Designing a minibinder against a DUF2914 domain-containing protein

The target is a DUF2914 domain-containing protein with this sequence: MGRIIQSFYKEYLFMNNHINFFKVSISSYLFLVSTVFAAWPHEDISQAVFAQSVKDREPIEIITEADNSLGKIYFFTNIRHLKGDKITHRWSYKGKVKAEIDFDIKGNRWRVWSSKNLWHRWTGQWKVEVVNQNNQVLLTKTFEYKKENE

Its site is the edge of a β-sheet, rich in aromatic and positively charged side chains. The starting binder has 78 residues: MDVDKLKAEDFEIAEGWADVEDDIIVEAEIIFIDKKGRKYSMTFNYNKNDKNVLKPENMTDEEILELFVKELKKELRK

This is the structural model for those sequences.
Amino acid sequence: MGRIIQSFYKEYLFMNNHINFFKVSISSYLFLVSTVFAAWPHEDISQAVFAQSVKDREPIEIITEADNSLGKIYFFTNIRHLKGDKITHRWSYKGKVKAEIDFDIKGNRWRVWSSKNLWHRWTGQWKVEVVNQNNQVLLTKTFEYKKENE
Amino acid sequence: MDVDKLKAEDFEIAEGWADVEDDIIVEAEIIFIDKKGRKYSMTFNYNKNDKNVLKPENMTDEEILELFVKELKKELRK
């Protein structure tokens, strides 16, 4: 009973907060540029990576594999040059599509990410395709989900 | 800045981001810029299946800018 009530309360507060907690901020910030030289994986996509989390709109702990004690995996893309387009993260496991998450791109620097709770028995290769509104695959990334202690 | 004279045309959408958790929960932020280069943000948190919430994915850019100005006026009048 208590866990059910707390879970419902968190979900209710989360939805209610977007209505009652509007933050408008004006800021100037010091910007330290760390030059990480990496080629873009696609001419319109500056980053496309799996990560353990996303913090402050950046992927944290970029990975290509993990064991199944880690139950949530993020796929992060930084979309450039595609204002007005729709982009889809198409998640698949062993050739079966498990989720398709659409994002409307409204600017020329548009960071979008999706995450998936992975059942511990879904070991093997996961794939995310980045697909445009014309059903063209712009890029593909894979992630190996392993049984713990293997 | 004269709050009562703020208009959607005084701003443009500069950048943004969206996070979709497990194909259901969306968190998003849209960054607006005024003619002097000042940046503002508006954050959305919603369930994709809730039909009673404003979702940026169902709005035109002009509708988003109008919503932003409406909310900015409210905030500045407090």

The binder's first strand pairs with that edge, with Gly16, Ala18 and Val20 making backbone hydrogen bonds along target Arg109 to Ser115. Binder Met59, Asp61 and Ile64 gather around target Lys106. All structures and outcomes here are computed predictions, untested by experiment. Each design applies its swaps to the running best, initially the starting binder.

1. Binder Ile24 and Asn47, on the second and third strands, make no lasting contact with the target. Does I24L+N47H weaken the interaction? No, it is predicted to tighten, and both swaps enter the running best. The binder shifts position, but neither new side chain engages the target, so the contacts leave the gain unexplained.

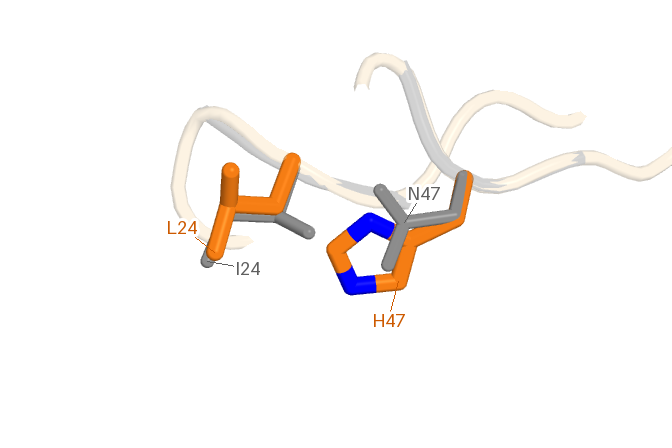
I24L+N47H, with the old binder laid onto the new pose; old side chains are gray, new ones orange, and target residues, where drawn, blue. Throughout, dashed lines are the polar contacts of just the one model drawn; the description keeps to bonds found in a majority of the models.

2. Binder Ile13, on the first strand, rests against target Lys106 and Trp110, while third-strand Lys39 grazes target Lys10. Does binding get worse or better with I13N+K39Q? Far worse, the prediction says, and the pair is dropped. No reliable bound arrangement emerges. Polar asparagine is probably a poor partner for the tryptophan ring, though either swap could be responsible.

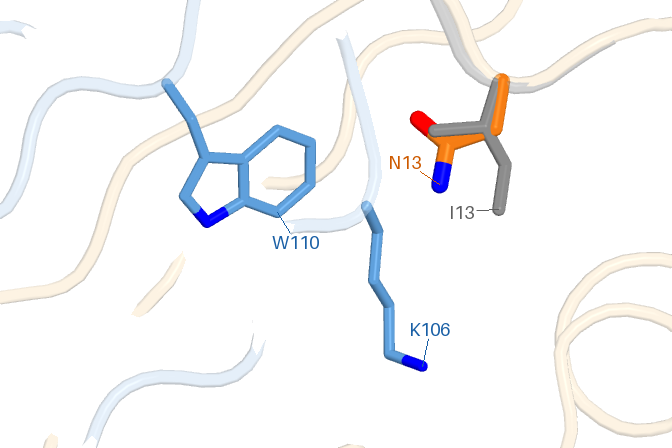
I13N, overlaid on the earlier pose, with target Lys106 and Trp110.

3. Binder Asn52 lies in a loop with no steady hold on the target. Does N52K weaken binding? No, predicted binding looks unaffected, and the running best stands. The lysine finds no partner either. Binder Asp22 gains a salt bridge to target Lys116, without evident benefit.

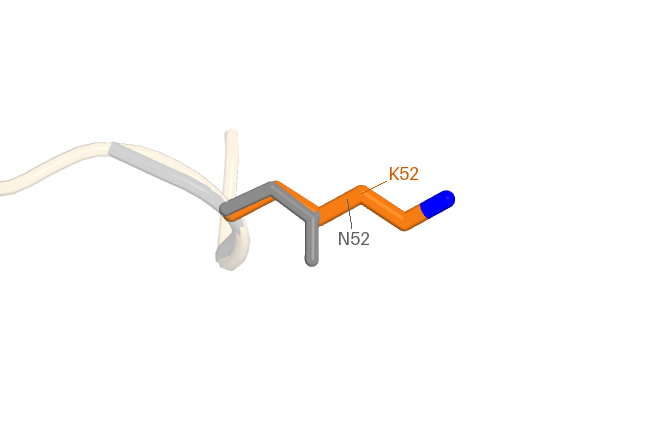
N52K, with the old binder laid onto the new pose.

4. Binder Glu21, at the end of the first strand, lies against target Lys72 and forms a salt bridge with it. Should E21A be avoided? In this design, yes: predicted binding drops, so the glutamate stays. Alanine only brushes target Lys72 and Ser115. The likely cost is a charge pair lost with nothing gained in return.

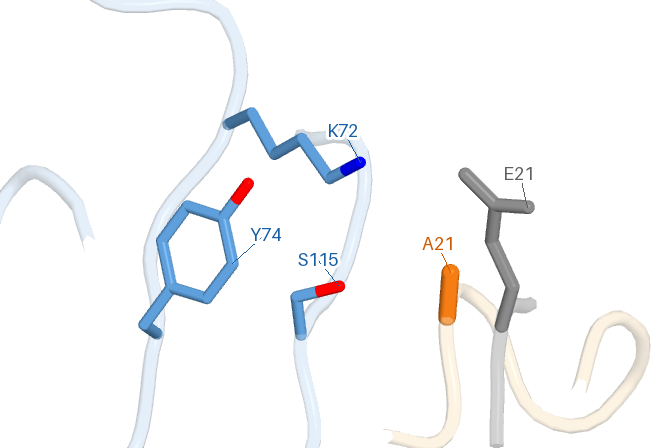
E21A with target Lys72, Tyr74 and Ser115.

5. Binder Ala14, on the first strand, skims target Gly107 and Asn108, and second-strand Glu29 just reaches target Arg57. Does A14L+E29F weaken the interaction? Yes, severely in the model, and neither swap is kept. The binder can no longer be placed with confidence. Added bulk on the pairing strand or lost negative charge near the arginine could be to blame.

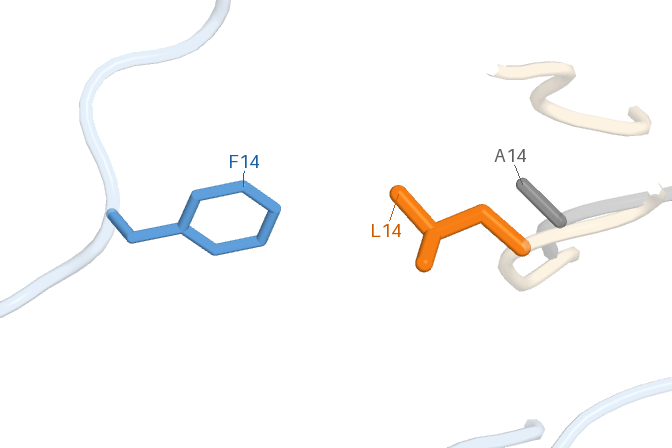
A14L with target Phe14.

6. Binder Thr60, in the loop before the helix, has no regular target partner. Is binding worse or better with T60S? Most likely neither, by prediction, so the running best is unchanged. Serine, a similar small hydroxyl residue, also stays clear. Binder Asp22 pairs with target Lys116 and binder Asp23 meets target Ala99, to no clear effect.

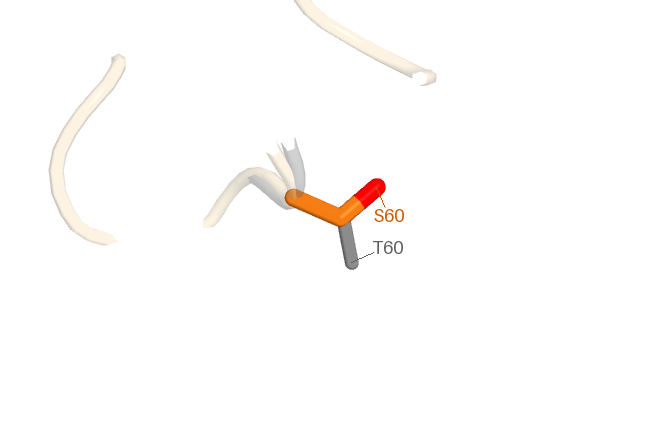
T60S, with the old binder superposed on the new pose.

7. Binder loop residue Pro56 lightly touches target Lys106, with which Asp61, on the binder's helix, forms a salt bridge. Does P56G+D61Q weaken binding? Yes, predicted binding falls sharply, and the pair is discarded. The model finds no convincing complex. Glutamine removes the charge facing the lysine, and glycine may loosen the loop; their effects cannot be separated here.

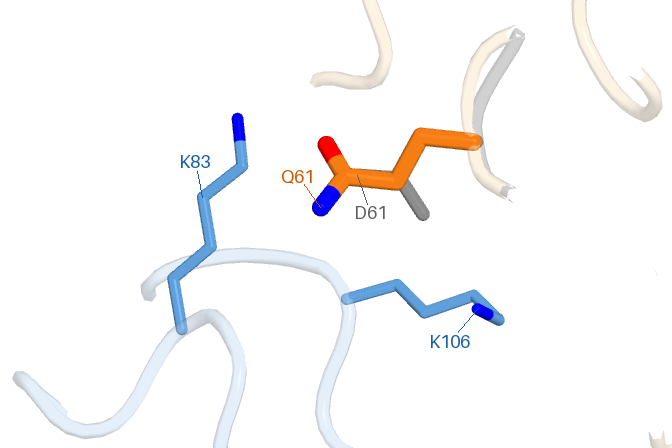
D61Q, overlaid on the earlier pose, with target Lys83 and Lys106.

8. Binder Ile25, on the second strand, and loop residues Asn52 and Thr60 all lack steady target contacts. Should I25T+N52K+T60S be avoided? No, it boosts predicted binding and becomes the running best. Only Ser60 reaches the target, grazing its Lys106, which hardly explains the gain. Since N52K and T60S were each neutral alone, I25T or the combination probably matters.

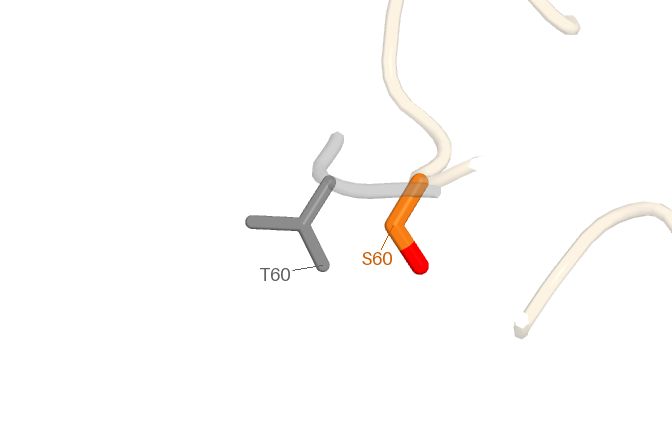
T60S, with no target residue near enough to draw.

9. Binder Glu15, on the first strand, lies along target Arg109 in a salt bridge, and loop residue Leu54 brushes target Ile4. Does E15K+L54T weaken the interaction? Yes, the computed loss is large, and both swaps are left behind. The binder's placement becomes uncertain. A lysine facing arginines would plausibly be repelled, although L54T may contribute.

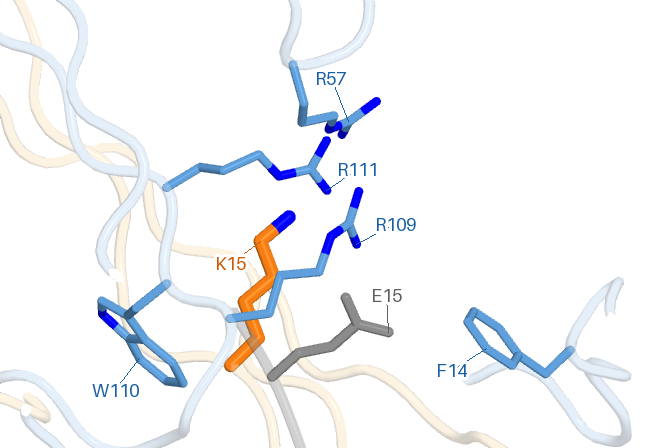
E15K, overlaid on the earlier pose, with target residues including Arg57, Arg109 and Arg111.

10. Binder Asp50, in a loop, makes glancing contact with target Met1 and Gly2. Does binding get worse or better with D50G? Worse, the model suggests, so the aspartate remains. Glycine loses those faint contacts, which seem too slight to explain the result. Extra loop flexibility is one possibility.

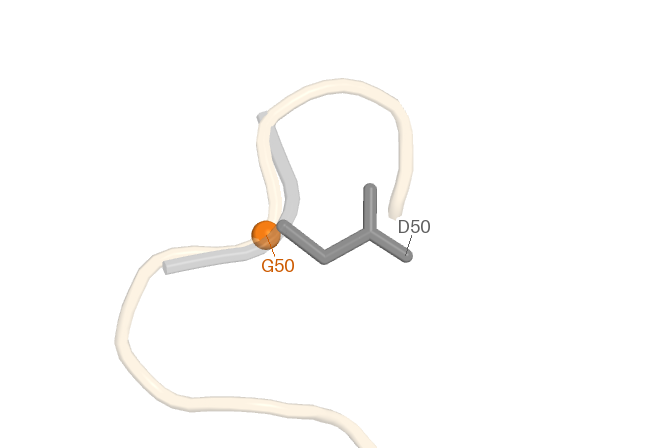
D50G, with the old binder laid onto the new pose.

11. Binder Val20 nestles against target Ile101 and Phe103, its backbone bonded to target Trp113 and Ser115. Binder loop residue Glu57 skims target Asp104, and helix residue Glu75 leans on target Phe8. Does V20L+E57S+E75R weaken binding? Yes, greatly in the prediction, and none is kept. Leu20 retains its hydrophobic neighbours but loses the backbone bond to target Ser115, while Arg75 lets go of the target. Binder Glu15 adds a salt bridge to target Arg111. The longer leucine may pry the strands apart, but it is not tested alone.

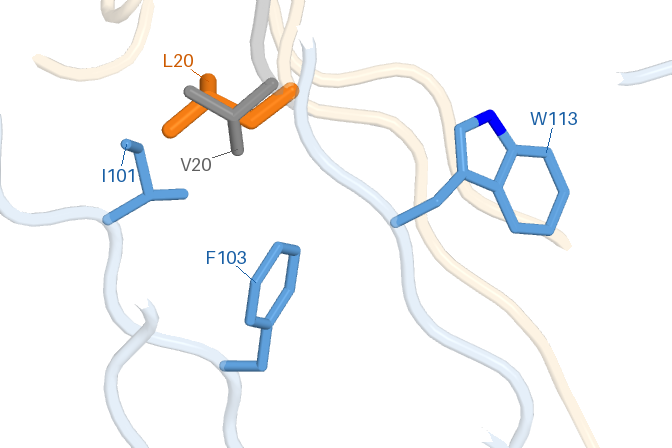
V20L with target Ile101, Phe103 and Trp113.

12. Binder Lys39, on the third strand, now just reaches target Tyr9. Should K39E be avoided? Yes, predicted binding drops steeply, and the lysine stays. Glutamate has no steady partner, and the binder moves, its Glu15 pairing with target Arg111. So faint a lost contact explains little; the charge reversal may act indirectly.

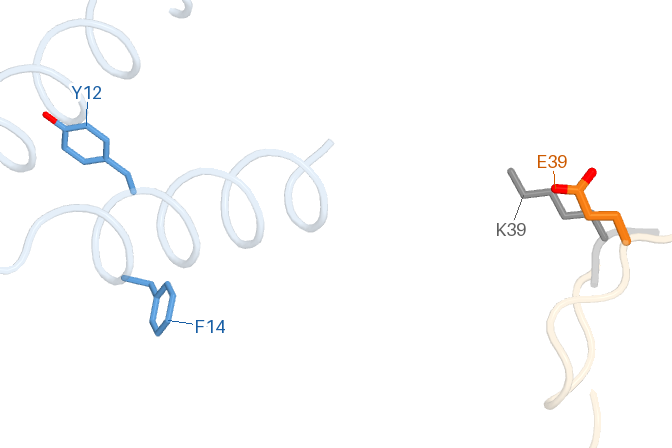
K39E with target Tyr12 and Phe14.

13. Binder Ile13 sits against target Lys106 and Trp110, and binder loop residue Val53 against target Gly2. Does I13L+V53I weaken the interaction? Yes, it is predicted to be far weaker, and the running best holds. Leu13 keeps the lysine but loses the tryptophan, Ile53 meets target Ile5, and binder Glu15 again gains target Arg111. Together with design 2, this suggests that isoleucine's shape matters as well as its hydrophobicity, though neither design isolates position 13.

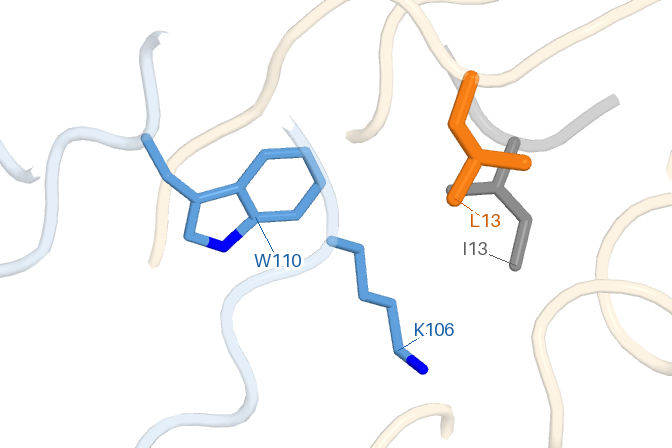
I13L with target Lys106 and Trp110.

14. Binder Trp17, midway along the first strand, presses against target Arg57, Arg111 and Trp113. Is binding worse or better with W17V? Much worse, as modelled, and the swap is dropped. Valine touches the same residues in a shifted pose, where binder Glu15 pairs with target Arg111 and binder Glu21 hydrogen-bonds to target Asn117. A small aliphatic group probably cannot replace a broad ring suited to aromatic packing and cation–π attraction.

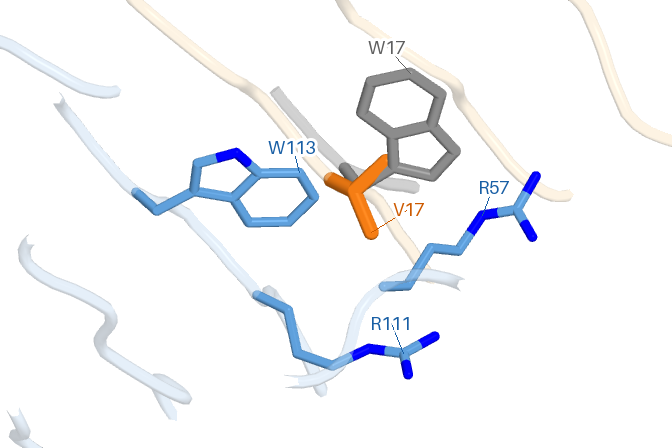
W17V with target Arg57, Arg111 and Trp113.

15. Binder Trp17 thus remains beside target Arg57, Arg111 and Trp113. Does W17Y weaken binding? Yes, by a wide predicted margin, so tryptophan is retained. No dependable pose is found. Aromatic character alone seems insufficient, and the site likely favors tryptophan's larger fused rings.

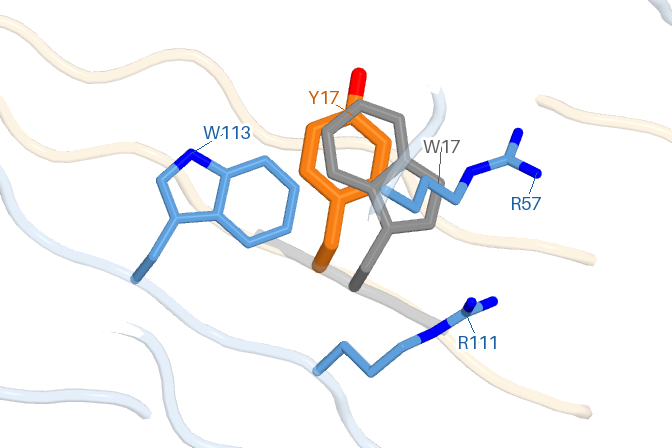
W17Y with target Arg57, Arg111 and Trp113.

16. Binder Glu21 still rests on target Lys72 in a salt bridge, in a running best that now includes I25T+N52K+T60S. Should E21A be avoided here? No, it greatly boosts predicted binding and is carried forward. Alanine merely grazes target Ser115, but the binder resettles: its Asp22 lies against target Lys116 with a salt bridge, and its Lys48 hydrogen-bonds to the backbone of target Asp102. The same swap hurt in design 4, so releasing target Lys72 apparently pays only when the rest of the binder supports a new fit.

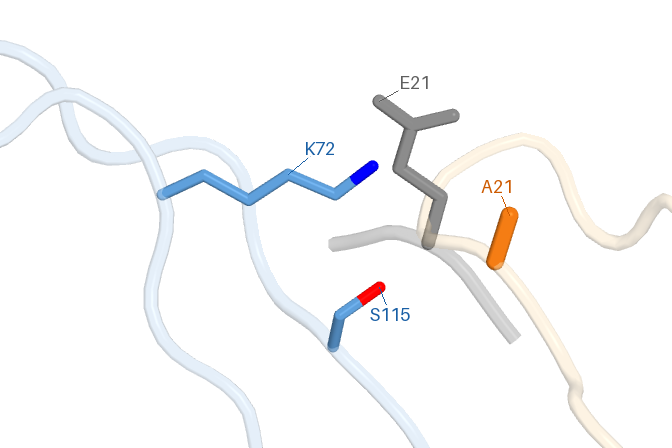
E21A with target Lys72 and Ser115.

17. Binder Asp19, on the first strand, touches and hydrogen-bonds to target Trp113; the binder's third-strand Tyr40 and terminal Lys78 have no steady partners. Does D19L+Y40Q+K78V weaken the interaction? Yes, the modelled interaction weakens, and the swaps are set aside. Leu19 still meets the tryptophan, without the hydrogen bond, and Gln40 reaches target Tyr12. As the pose changes, binder Asp22 trades its packing against target Lys116 for hydrogen bonds to target Ser115 and Asn117. Binder Asp23 meets target Ile101, and binder Lys48 releases target Asp102. The losses presumably outweigh the gains, with no single swap clearly responsible.

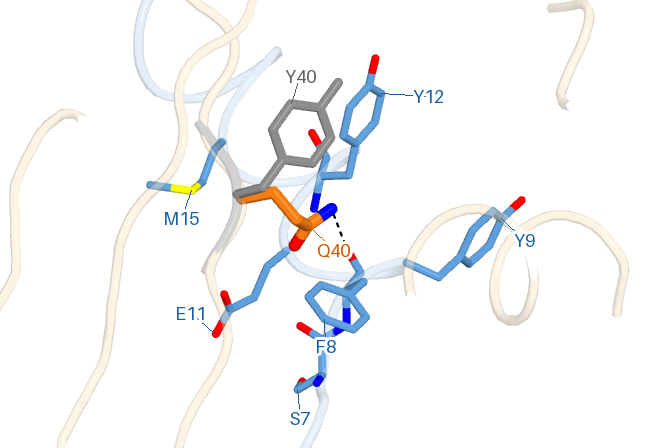
Y40Q, with the old binder laid onto the new pose, near target residues including Phe8, Tyr9 and Tyr12.

18. Binder Ala21 lightly touches target Ser115, while binder loop residue Asn49 has no lasting contact. Does binding get worse or better with A21K+N49K? Far worse, by prediction, and neither is adopted. Lys21 brushes target Lys72 and Ser115, and Lys49 stays free. The binder shifts: its Asp22 gains a hydrogen bond to target Asn117 but no longer nestles against target Lys116, and its Lys48 loses target Asp102. Repulsion from target Lys72 is a plausible cause, though N49K may share the blame.

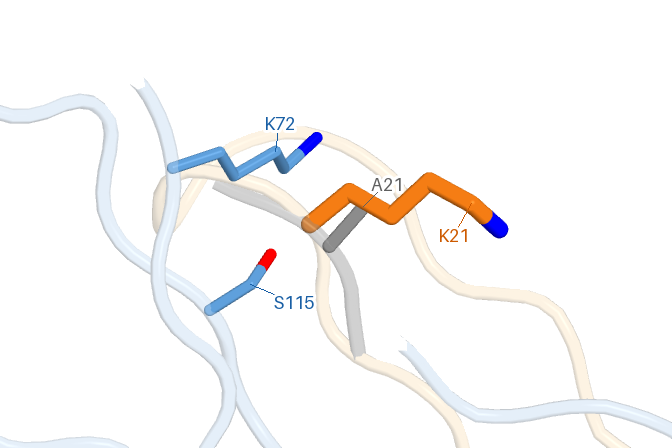
A21K with target Lys72 and Ser115.

The best overall is design 16, which carries E21A+I24L+I25T+N47H+N52K+T60S. Its interface is confidently modelled, and it is predicted to bind far better than the start. Its sequence is: MDVDKLKAEDFEIAEGWADVADDLTVEAEIIFIDKKGRKYSMTFNYHKNDKKVLKPENMSDEEILELFVKELKKELRK

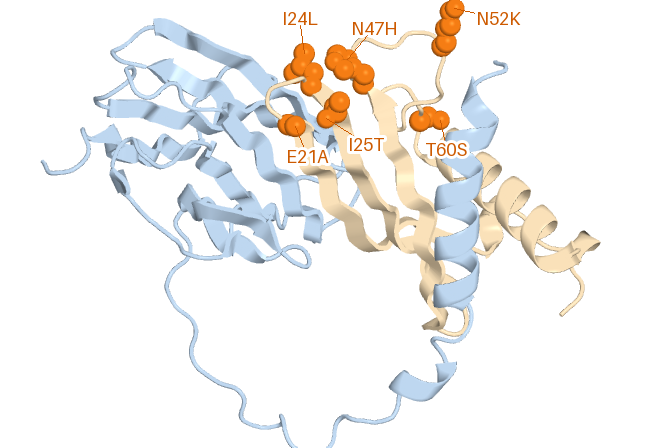
The final complex, with the target pale blue, the binder pale orange, and side chains that differ from the start as orange spheres.

The predictions favor a binder that extends the target's sheet through the backbones of Gly16, Ala18 and Val20, with the compact side chains of the last two against target Phe103. Binder position 17 wants tryptophan against target Arg57, Arg111 and Trp113, the clearest side-chain preference because it rests on single swaps. Combined swaps suggest keeping branched Ile13 on target Trp110, valine at position 20, and Asp19 hydrogen-bonded to target Trp113.

The target's positive residues are met by binder acids: Glu15 at target Arg109 and Arg111, Asp22 at target Lys116, and Asp61 at target Lys106, where binder Met59 and Ile64 also help hold the lysine. Alanine is favored at binder position 21, but was so only with I25T+N52K+T60S present.

The predictions discourage smaller residues at binder position 17, glutamate at 39 and glycine at 50, and, less certainly, lysine at 15 or 21, added bulk at 14, 20 or 29, and loss of Pro56 or Asp61. They do not reliably reward an extra salt bridge, and residues with little or no target contact can move predicted binding in either direction.